The target was the flagellar protein FliT from Paenibacillus.

Target sequence: MANPVSELLELTERMAEEAENATVEQVDRYMERRRQLFDVMERMDPAERLALLAGFPGQSFQQWESVIEQAMARFKEEAQDKLLRFRRAKQQRTGYDVSAMDTNSFFFDRKK

Starting antibody Fv, with VH and VL each numbered sequentially: VH: EVQLQESGPGLVKPSQSLSLTCTVTGYSITSPAIWNWLRQLPGNKLEWMGYIFQGVDALYNPSLKRRISITRDTSKNQFFLQLNSVTTEDTATYYCARFFVLNNEIYYYWGQGTSVTVSS VL: DIQMTQTTSSLSASLGDRVTISCRASQDVSYRLNWYQQKPDGTVKLLIYYMPWLSSGVPSRFSGSGSGTDYSLTISNLDQDDIATYFCQQKFGGLRTFGGGTKLEIK

The two are predicted to dock like this:
Amino acid sequence: MANPVSELLELTERMAEEAENATVEQVDRYMERRRQLFDVMERMDPAERLALLAGFPGQSFQQWESVIEQAMARFKEEAQDKLLRFRRAKQQRTGYDVSAMDTNSFFFDRKK
Amino acid sequence: EVQLQESGPGLVKPSQSLSLTCTVTGYSITSPAIWNWLRQLPGNKLEWMGYIFQGVDALYNPSLKRRISITRDTSKNQFFLQLNSVTTEDTATYYCARFFVLNNEIYYYWGQGTSVTVSS
Amino acid sequence: DIQMTQTTSSLSASLGDRVTISCRASQDVSYRLNWYQQKPDGTVKLLIYYMPWLSSGVPSRFSGSGSGTDYSLTISNLDQDDIATYFCQQKFGGLRTFGGGTKLEIK
Repeated sequence: MANPVSELLELTERMAEEAENATVEQVDRYMERRRQLFDVMERMDPAERLALLAGFPGQSFQQWESVIEQAMARFKEEAQDKLLRFRRAKQQRTGYDVSAMDTNSFFFDRKK
Repeated sequence: EVQLQESGPGLVKPSQSLSLTCTVTGYSITSPAIWNWLRQLPGNKLEWMGYIFQGVDALYNPSLKRRISITRDTSKNQFFLQLNSVTTEDTATYYCARFFVLNNEIYYYWGQGTSVTVSS
Repeated sequence: DIQMTQTTSSLSASLGDRVTISCRASQDVSYRLNWYQQKPDGTVKLLIYYMPWLSSGVPSRFSGSGSGTDYSLTISNLDQDDIATYFCQQKFGGLRTFGGGTKLEIK
């Protein structure tokens, strides 16, 4: 990884290749690093940025980001589905809030 | 291989203009690159002076902006530094440098430097 | 504008050692920092571009670290060729100021 543009390309391609089986933690790390790289590029010298972006594979990059976006949409659906299944199980237990094993989803607690 | 060679007078009197040439061999100055001038003042004090980028206006260090001009002559494959109204505080080693990207790799090649003394 | 401080002006170490050269900015420069090597003959080479990216052809025994105002250059397995003065440079502000340099000598 010789510069922020080359790291962004490698990061994005790898995430796209792994997207189908990626964990939430992997996607979160990708999103944070992507944000950091864009911040560096937005604040760098405009001439240096133009030089680094010469020959940028825009079509490939867009395709990789599309694959990643589809995977993120799937995670959102899975989280919603988990919540619905939890609500059904809670109702079948006649309204008692006996939820220690199901309410501490790693996914939701990770945001905190 | 690209080579950068600074040249110009080694001694300039106060209030005159300093003019330096960077001669580029092995690469066309019209090709995409950023052409910089830098200097090293006494006490290891490196300072970026400015650059010219292919086909756009030069960008200068704000501390020098009123006195500096960077230009090029494509027929001679050279670019130039002019620093007006010099004082003894402009005594330094002056470097030209080329920033470019090839195969997603960054290169920043500096010339060997040329010494300039500003003295009465 | 942004002042860059290299508090260690001179450093002596042995072949094979690991050394760390510090650079402090007067304000947060958010990784917009380069490292340069100047050999005794005056030749200058870019080592690290917009921290932590290594410039082309630079050995992996050189590395950059840090954040905010505090940055470091680490040189592992010191070699005779590492005798040089090392400079940081902030690329955040328009003056693009350099640190005062750290001279490395090898015994």

All structures and outcomes described here were predicted computationally, and none was tested in the laboratory.

The first design, VL W53→Q, ranked lower than the starting sequence. The CDR-L2 tryptophan had covered target M1 through P4, E7, L37 and V40, with hydrogen bonds to E7 and the N3 backbone. Glutamine only grazed target V40, which suggested that this patch needed a broad ring. The mutation was discarded.

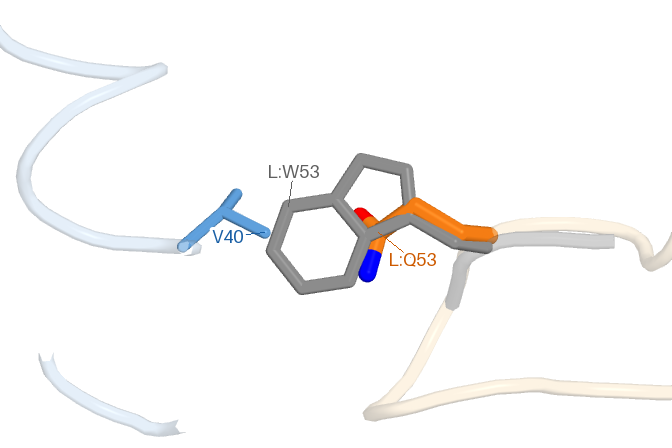
VL W53→Q near target V40, with the old binder laid onto the new pose, the old side chain gray, the new one orange and the target residue blue. In every panel, a dashed line is a polar contact in that particular model; only those that persist from model to model count as bonds in the text.

With VL W53→Y/F92→L, predicted binding improved. Tyrosine still lay against target M1 through P4 and hydrogen-bonded to E7, exchanging the L37 and V40 contacts and the N3 backbone bond for a hydrogen bond to R33. VL L92 brushed target R43, whereas phenylalanine had made no lasting contact. Elsewhere, VL G93 gained a backbone hydrogen bond with target R43, and VL R96 a salt bridge with target E48. Neither mutation could be credited alone, and both entered the parent sequence.

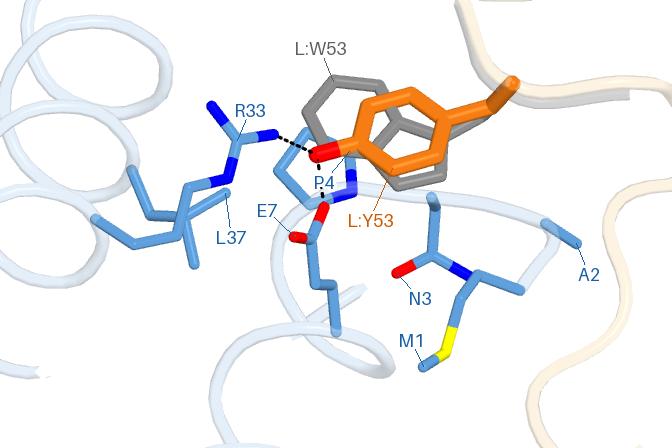
VL W53→Y beside target M1 through P4, E7, R33 and L37.

VL Y50→F/Y53→L scored far below the parent sequence and was dropped. VL Y50 had rested against target V40 and M44, while VL Y53 had covered the target's N-terminus. The variant could not be placed reliably on FliT. Losing an aromatic ring and two hydroxyl groups from CDR-L2 may have been responsible.

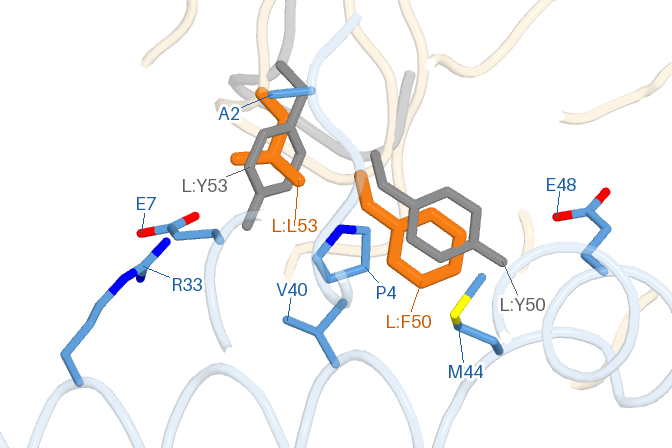
VL Y50→F/Y53→L with target A2, P4, E7, R33, V40, M44 and E48.

VH D57→S left predicted binding essentially unchanged and was not retained. Neither residue at this CDR-H2 position made a persistent contact with FliT, which probably explained why removing the charge mattered so little.

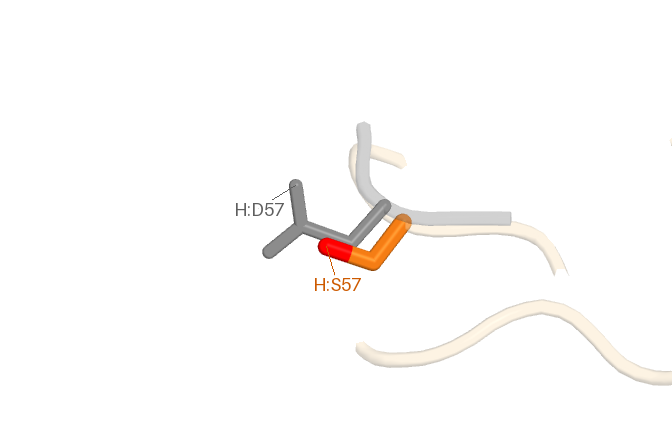
VH D57→S, with no target residue close enough to be drawn.

The pair VH F99→Y/VL G93→L was predicted to destabilize the complex severely. VH F99 had pressed against target E48, and VL G93 had shared a backbone hydrogen bond with target R43. An added hydroxyl could have crowded the first site, or leucine could have strained CDR-L3, but there was no dependable model of the complex to examine. The parent sequence was kept.

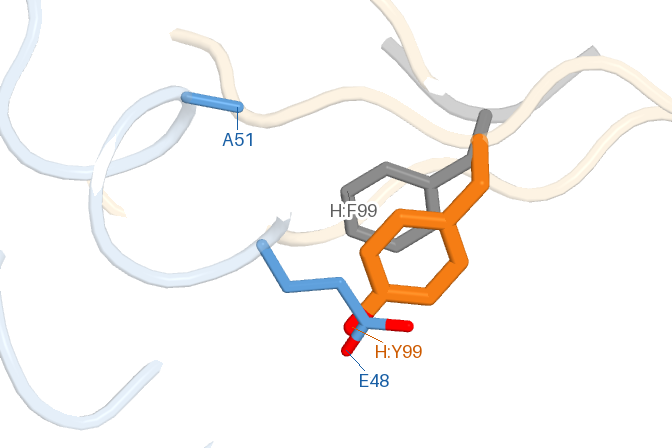
VH F99→Y near target E48 and A51, with the variant laid onto the parent's pose.

The modelled interface improved with VL R32→L. The CDR-L1 arginine had hydrogen-bonded to the backbone of target D39, but had also held its positive charge next to target R43. Leucine lay against target R43 and M44, while VL L92 settled against that same arginine and VL Y50 gained a hydrogen bond to target E48. Relief of charge repulsion was a likely cause of the gain, and the mutation was carried forward.

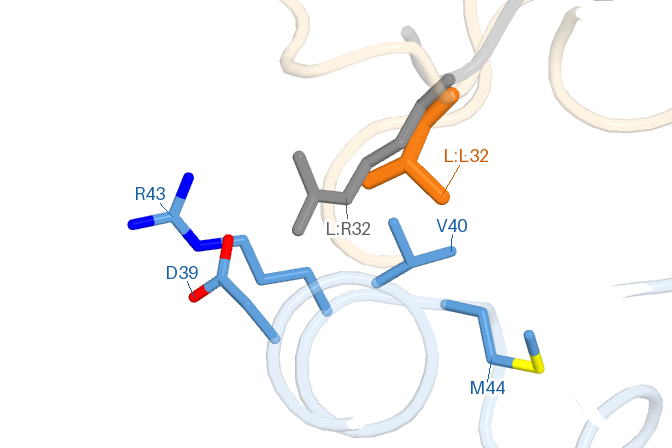
VL R32→L among target D39, V40, R43 and M44.

VH N104→H/VL Y49→M ranked far lower than the parent sequence and was set aside. VH N104 had made a backbone hydrogen bond with target N3. VL Y49, although a framework residue, had hydrogen-bonded to target E48 and touched target L52. Methionine could not supply that hydroxyl, but with two mutations and no trustworthy pose, the cause remained uncertain.

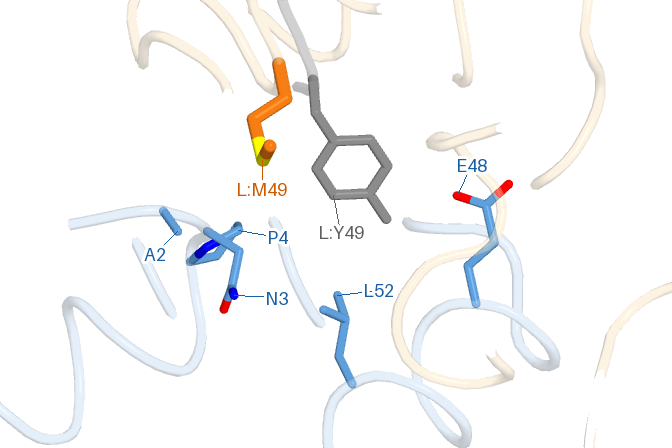
VL Y49→M near target A2, N3, P4, E48 and L52, with the variant laid onto the parent's pose.

Predicted binding was reduced by VL L32→F/Y53→K. Phenylalanine kept the contacts with target R43 and M44 and added V40. Lysine, however, reached only target M1 and A2, giving up the rest of the patch and the hydrogen bonds to E7 and R33. This again fitted a need for a ring at VL 53, although VL S30 also lost a hydrogen bond to target R43. Neither mutation was kept.

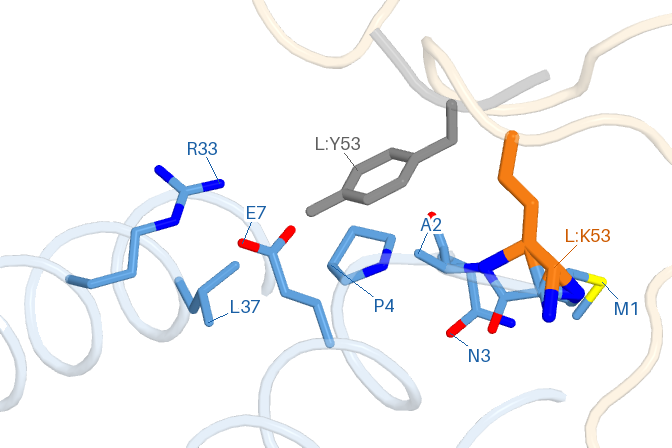
VL Y53→K beside target M1 through P4, E7, R33 and L37.

VH F53→V/VL Y53→W scored about level with the parent sequence, which stayed in place. VH F53 had contacted target A47 and L50, whereas valine scarcely reached A47. The VL tryptophan covered the target's N-terminus and bonded to E7, gaining L37 but lacking the bond to R33. Either ring apparently served at VL 53, unless the two mutations had offsetting effects.

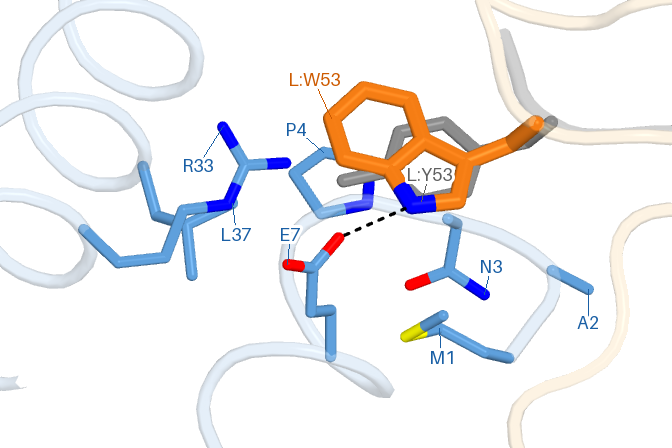
VL Y53→W with target M1 through P4, E7, R33 and L37.

With VL L32→A/Y49→E, the modelled interface deteriorated sharply, and the design was rejected. No convincing arrangement of the complex emerged. Alanine shortened a side chain that had met target R43 and M44, while glutamate replaced the tyrosine bonded to target E48. Putting a negative charge where that acid had found a hydrogen-bond donor was plausibly costly.

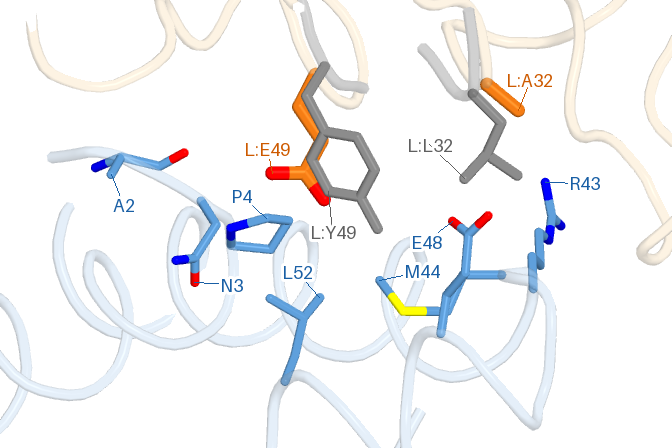
VL L32→A/Y49→E laid onto the parent's pose, near target A2 through P4, R43, M44, E48 and L52.

VH E105→G/VL L32→G made little difference to the ranking and was not adopted. Both residues at VH 105 merely skimmed target A2. Glycine at VL 32 gave up the packing against target R43 and M44, and VL Y50 traded its bond to target E48 for contact with target V40. This tolerance suggested that the earlier gain at VL 32 owed more to removing arginine than to adding leucine.

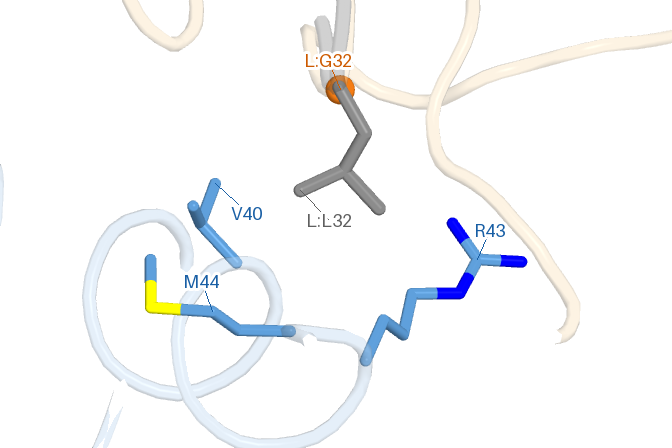
VL L32→G near target V40, R43 and M44.

Predicted binding fell steeply with VH V101→L/VL R96→I, so both mutations were discarded. VH V101 had fitted against target A51 and L52, and VL R96 had formed salt bridges with target D45 and E48. The variant's position on FliT was uncertain. Leucine may have been too bulky, or isoleucine may have left target D45 short of a polar partner.

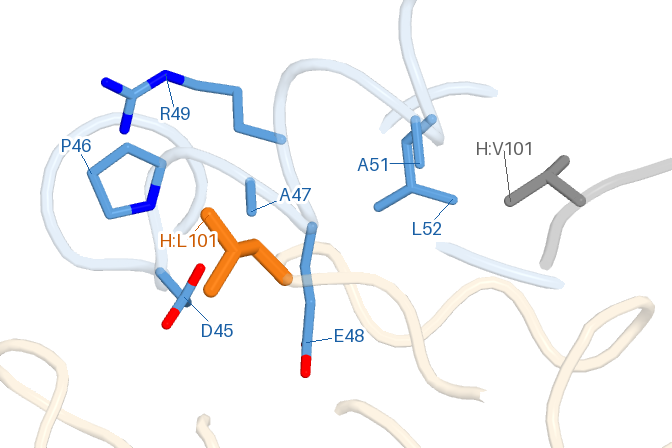
VH V101→L near target D45 through R49, A51 and L52, with the variant laid onto the parent's pose.

VL G93→D/R96→Y was predicted to stabilize the complex and became the parent sequence. Aspartate made no lasting contact, so the backbone bond to target R43 disappeared. Tyrosine gave up both salt bridges but lay against target D45 and hydrogen-bonded to it, and VL Y50 gained a bond to the backbone of the same residue. A positive charge at VL 96 thus seemed dispensable, although the gain belonged to the pair.

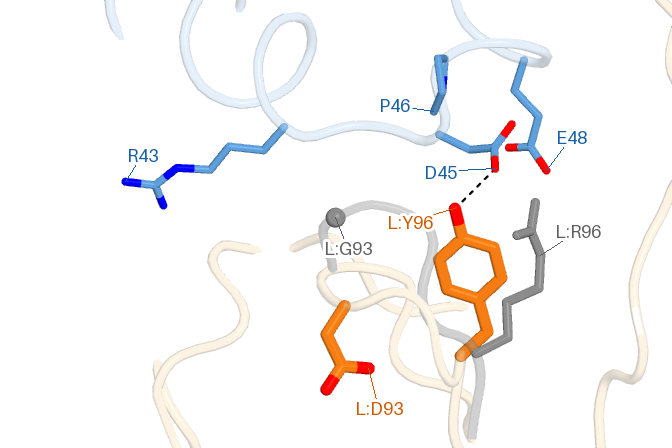
VL G93→D/R96→Y with target R43, D45, P46 and E48.

VH E105→I/VL S30→V scored far below this parent sequence and was abandoned. VH E105 had only brushed target A2, whereas VL S30 had hydrogen-bonded to target R43. Neither replacement held a contact, and the Fv adopted a different pose. Loss of the serine's bond may have contributed, but the contacts did not fully explain so large a drop.

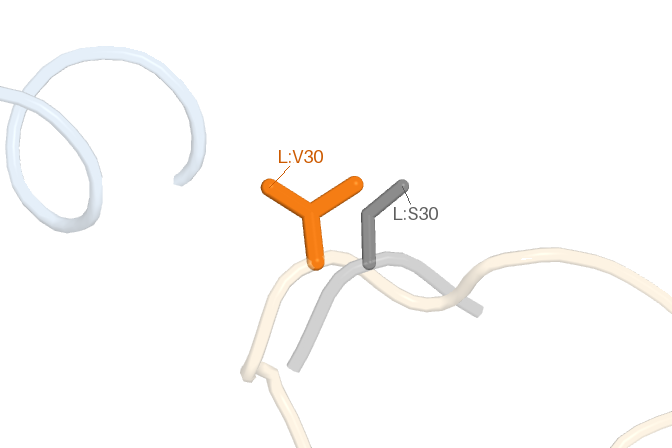
VL S30→V, with the old binder laid onto the new pose and no target residue close enough to be drawn.

After VH F53→I/N104→D, predicted binding was about the same, and the parent sequence stood. Isoleucine lost target L50 and made only glancing contact with A47, much as valine had. Aspartate preserved the backbone hydrogen bond with target N3 and added contact with target S6, perhaps because it closely matched asparagine in shape.

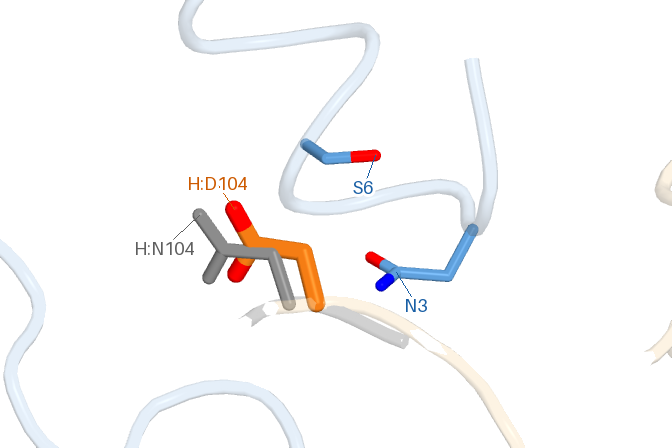
VH N104→D beside target N3 and S6.

The best design overall carried VL R32→L/W53→Y/F92→L/G93→D/R96→Y with an unchanged VH. It ranked far higher than the starting sequence, and its interface was predicted with confidence.

Final sequence: VH: EVQLQESGPGLVKPSQSLSLTCTVTGYSITSPAIWNWLRQLPGNKLEWMGYIFQGVDALYNPSLKRRISITRDTSKNQFFLQLNSVTTEDTATYYCARFFVLNNEIYYYWGQGTSVTVSS VL: DIQMTQTTSSLSASLGDRVTISCRASQDVSYLLNWYQQKPDGTVKLLIYYMPYLSSGVPSRFSGSGSGTDYSLTISNLDQDDIATYFCQQKLDGLYTFGGGTKLEIK

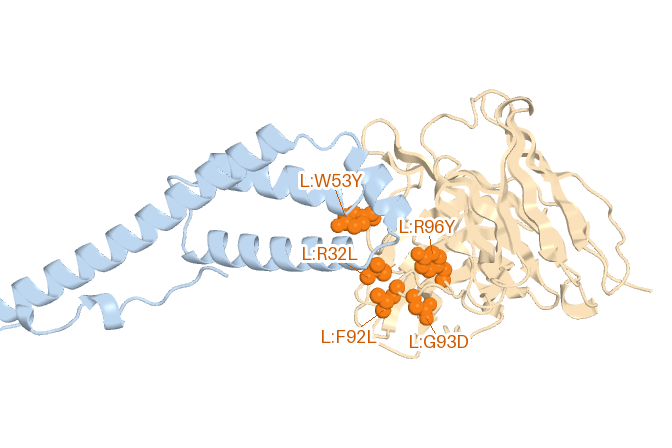
The whole final complex, with FliT pale blue, the Fv pale orange and the side chains that differ from the start as orange spheres.

The predictions favored a large aromatic residue, tyrosine or tryptophan, at VL 53 to cover the target's N-terminus and bond to its E7. Near target R43 and M44, they favored an uncharged residue such as leucine at VL 32, with VL S30 and VL L92 also meeting R43. Target D45 and E48 were best surrounded by hydrogen-bonding tyrosines at VH 51 and VL 49, 50 and 96, along with a salt bridge from VL K91. VH I34, F99, V101 and I106 supplied packing along the target helix from A47 to L52, while VH 53 and VH 57 tolerated smaller side chains.

The clearest things to avoid were arginine at VL 32 and loss of the ring at VL 53. Replacing VL Y49 or VL S30, enlarging VH F99 or VH V101, and leaving VL 50 or VL 96 without a polar group also looked risky for predicted binding, although each was tried only alongside a second mutation.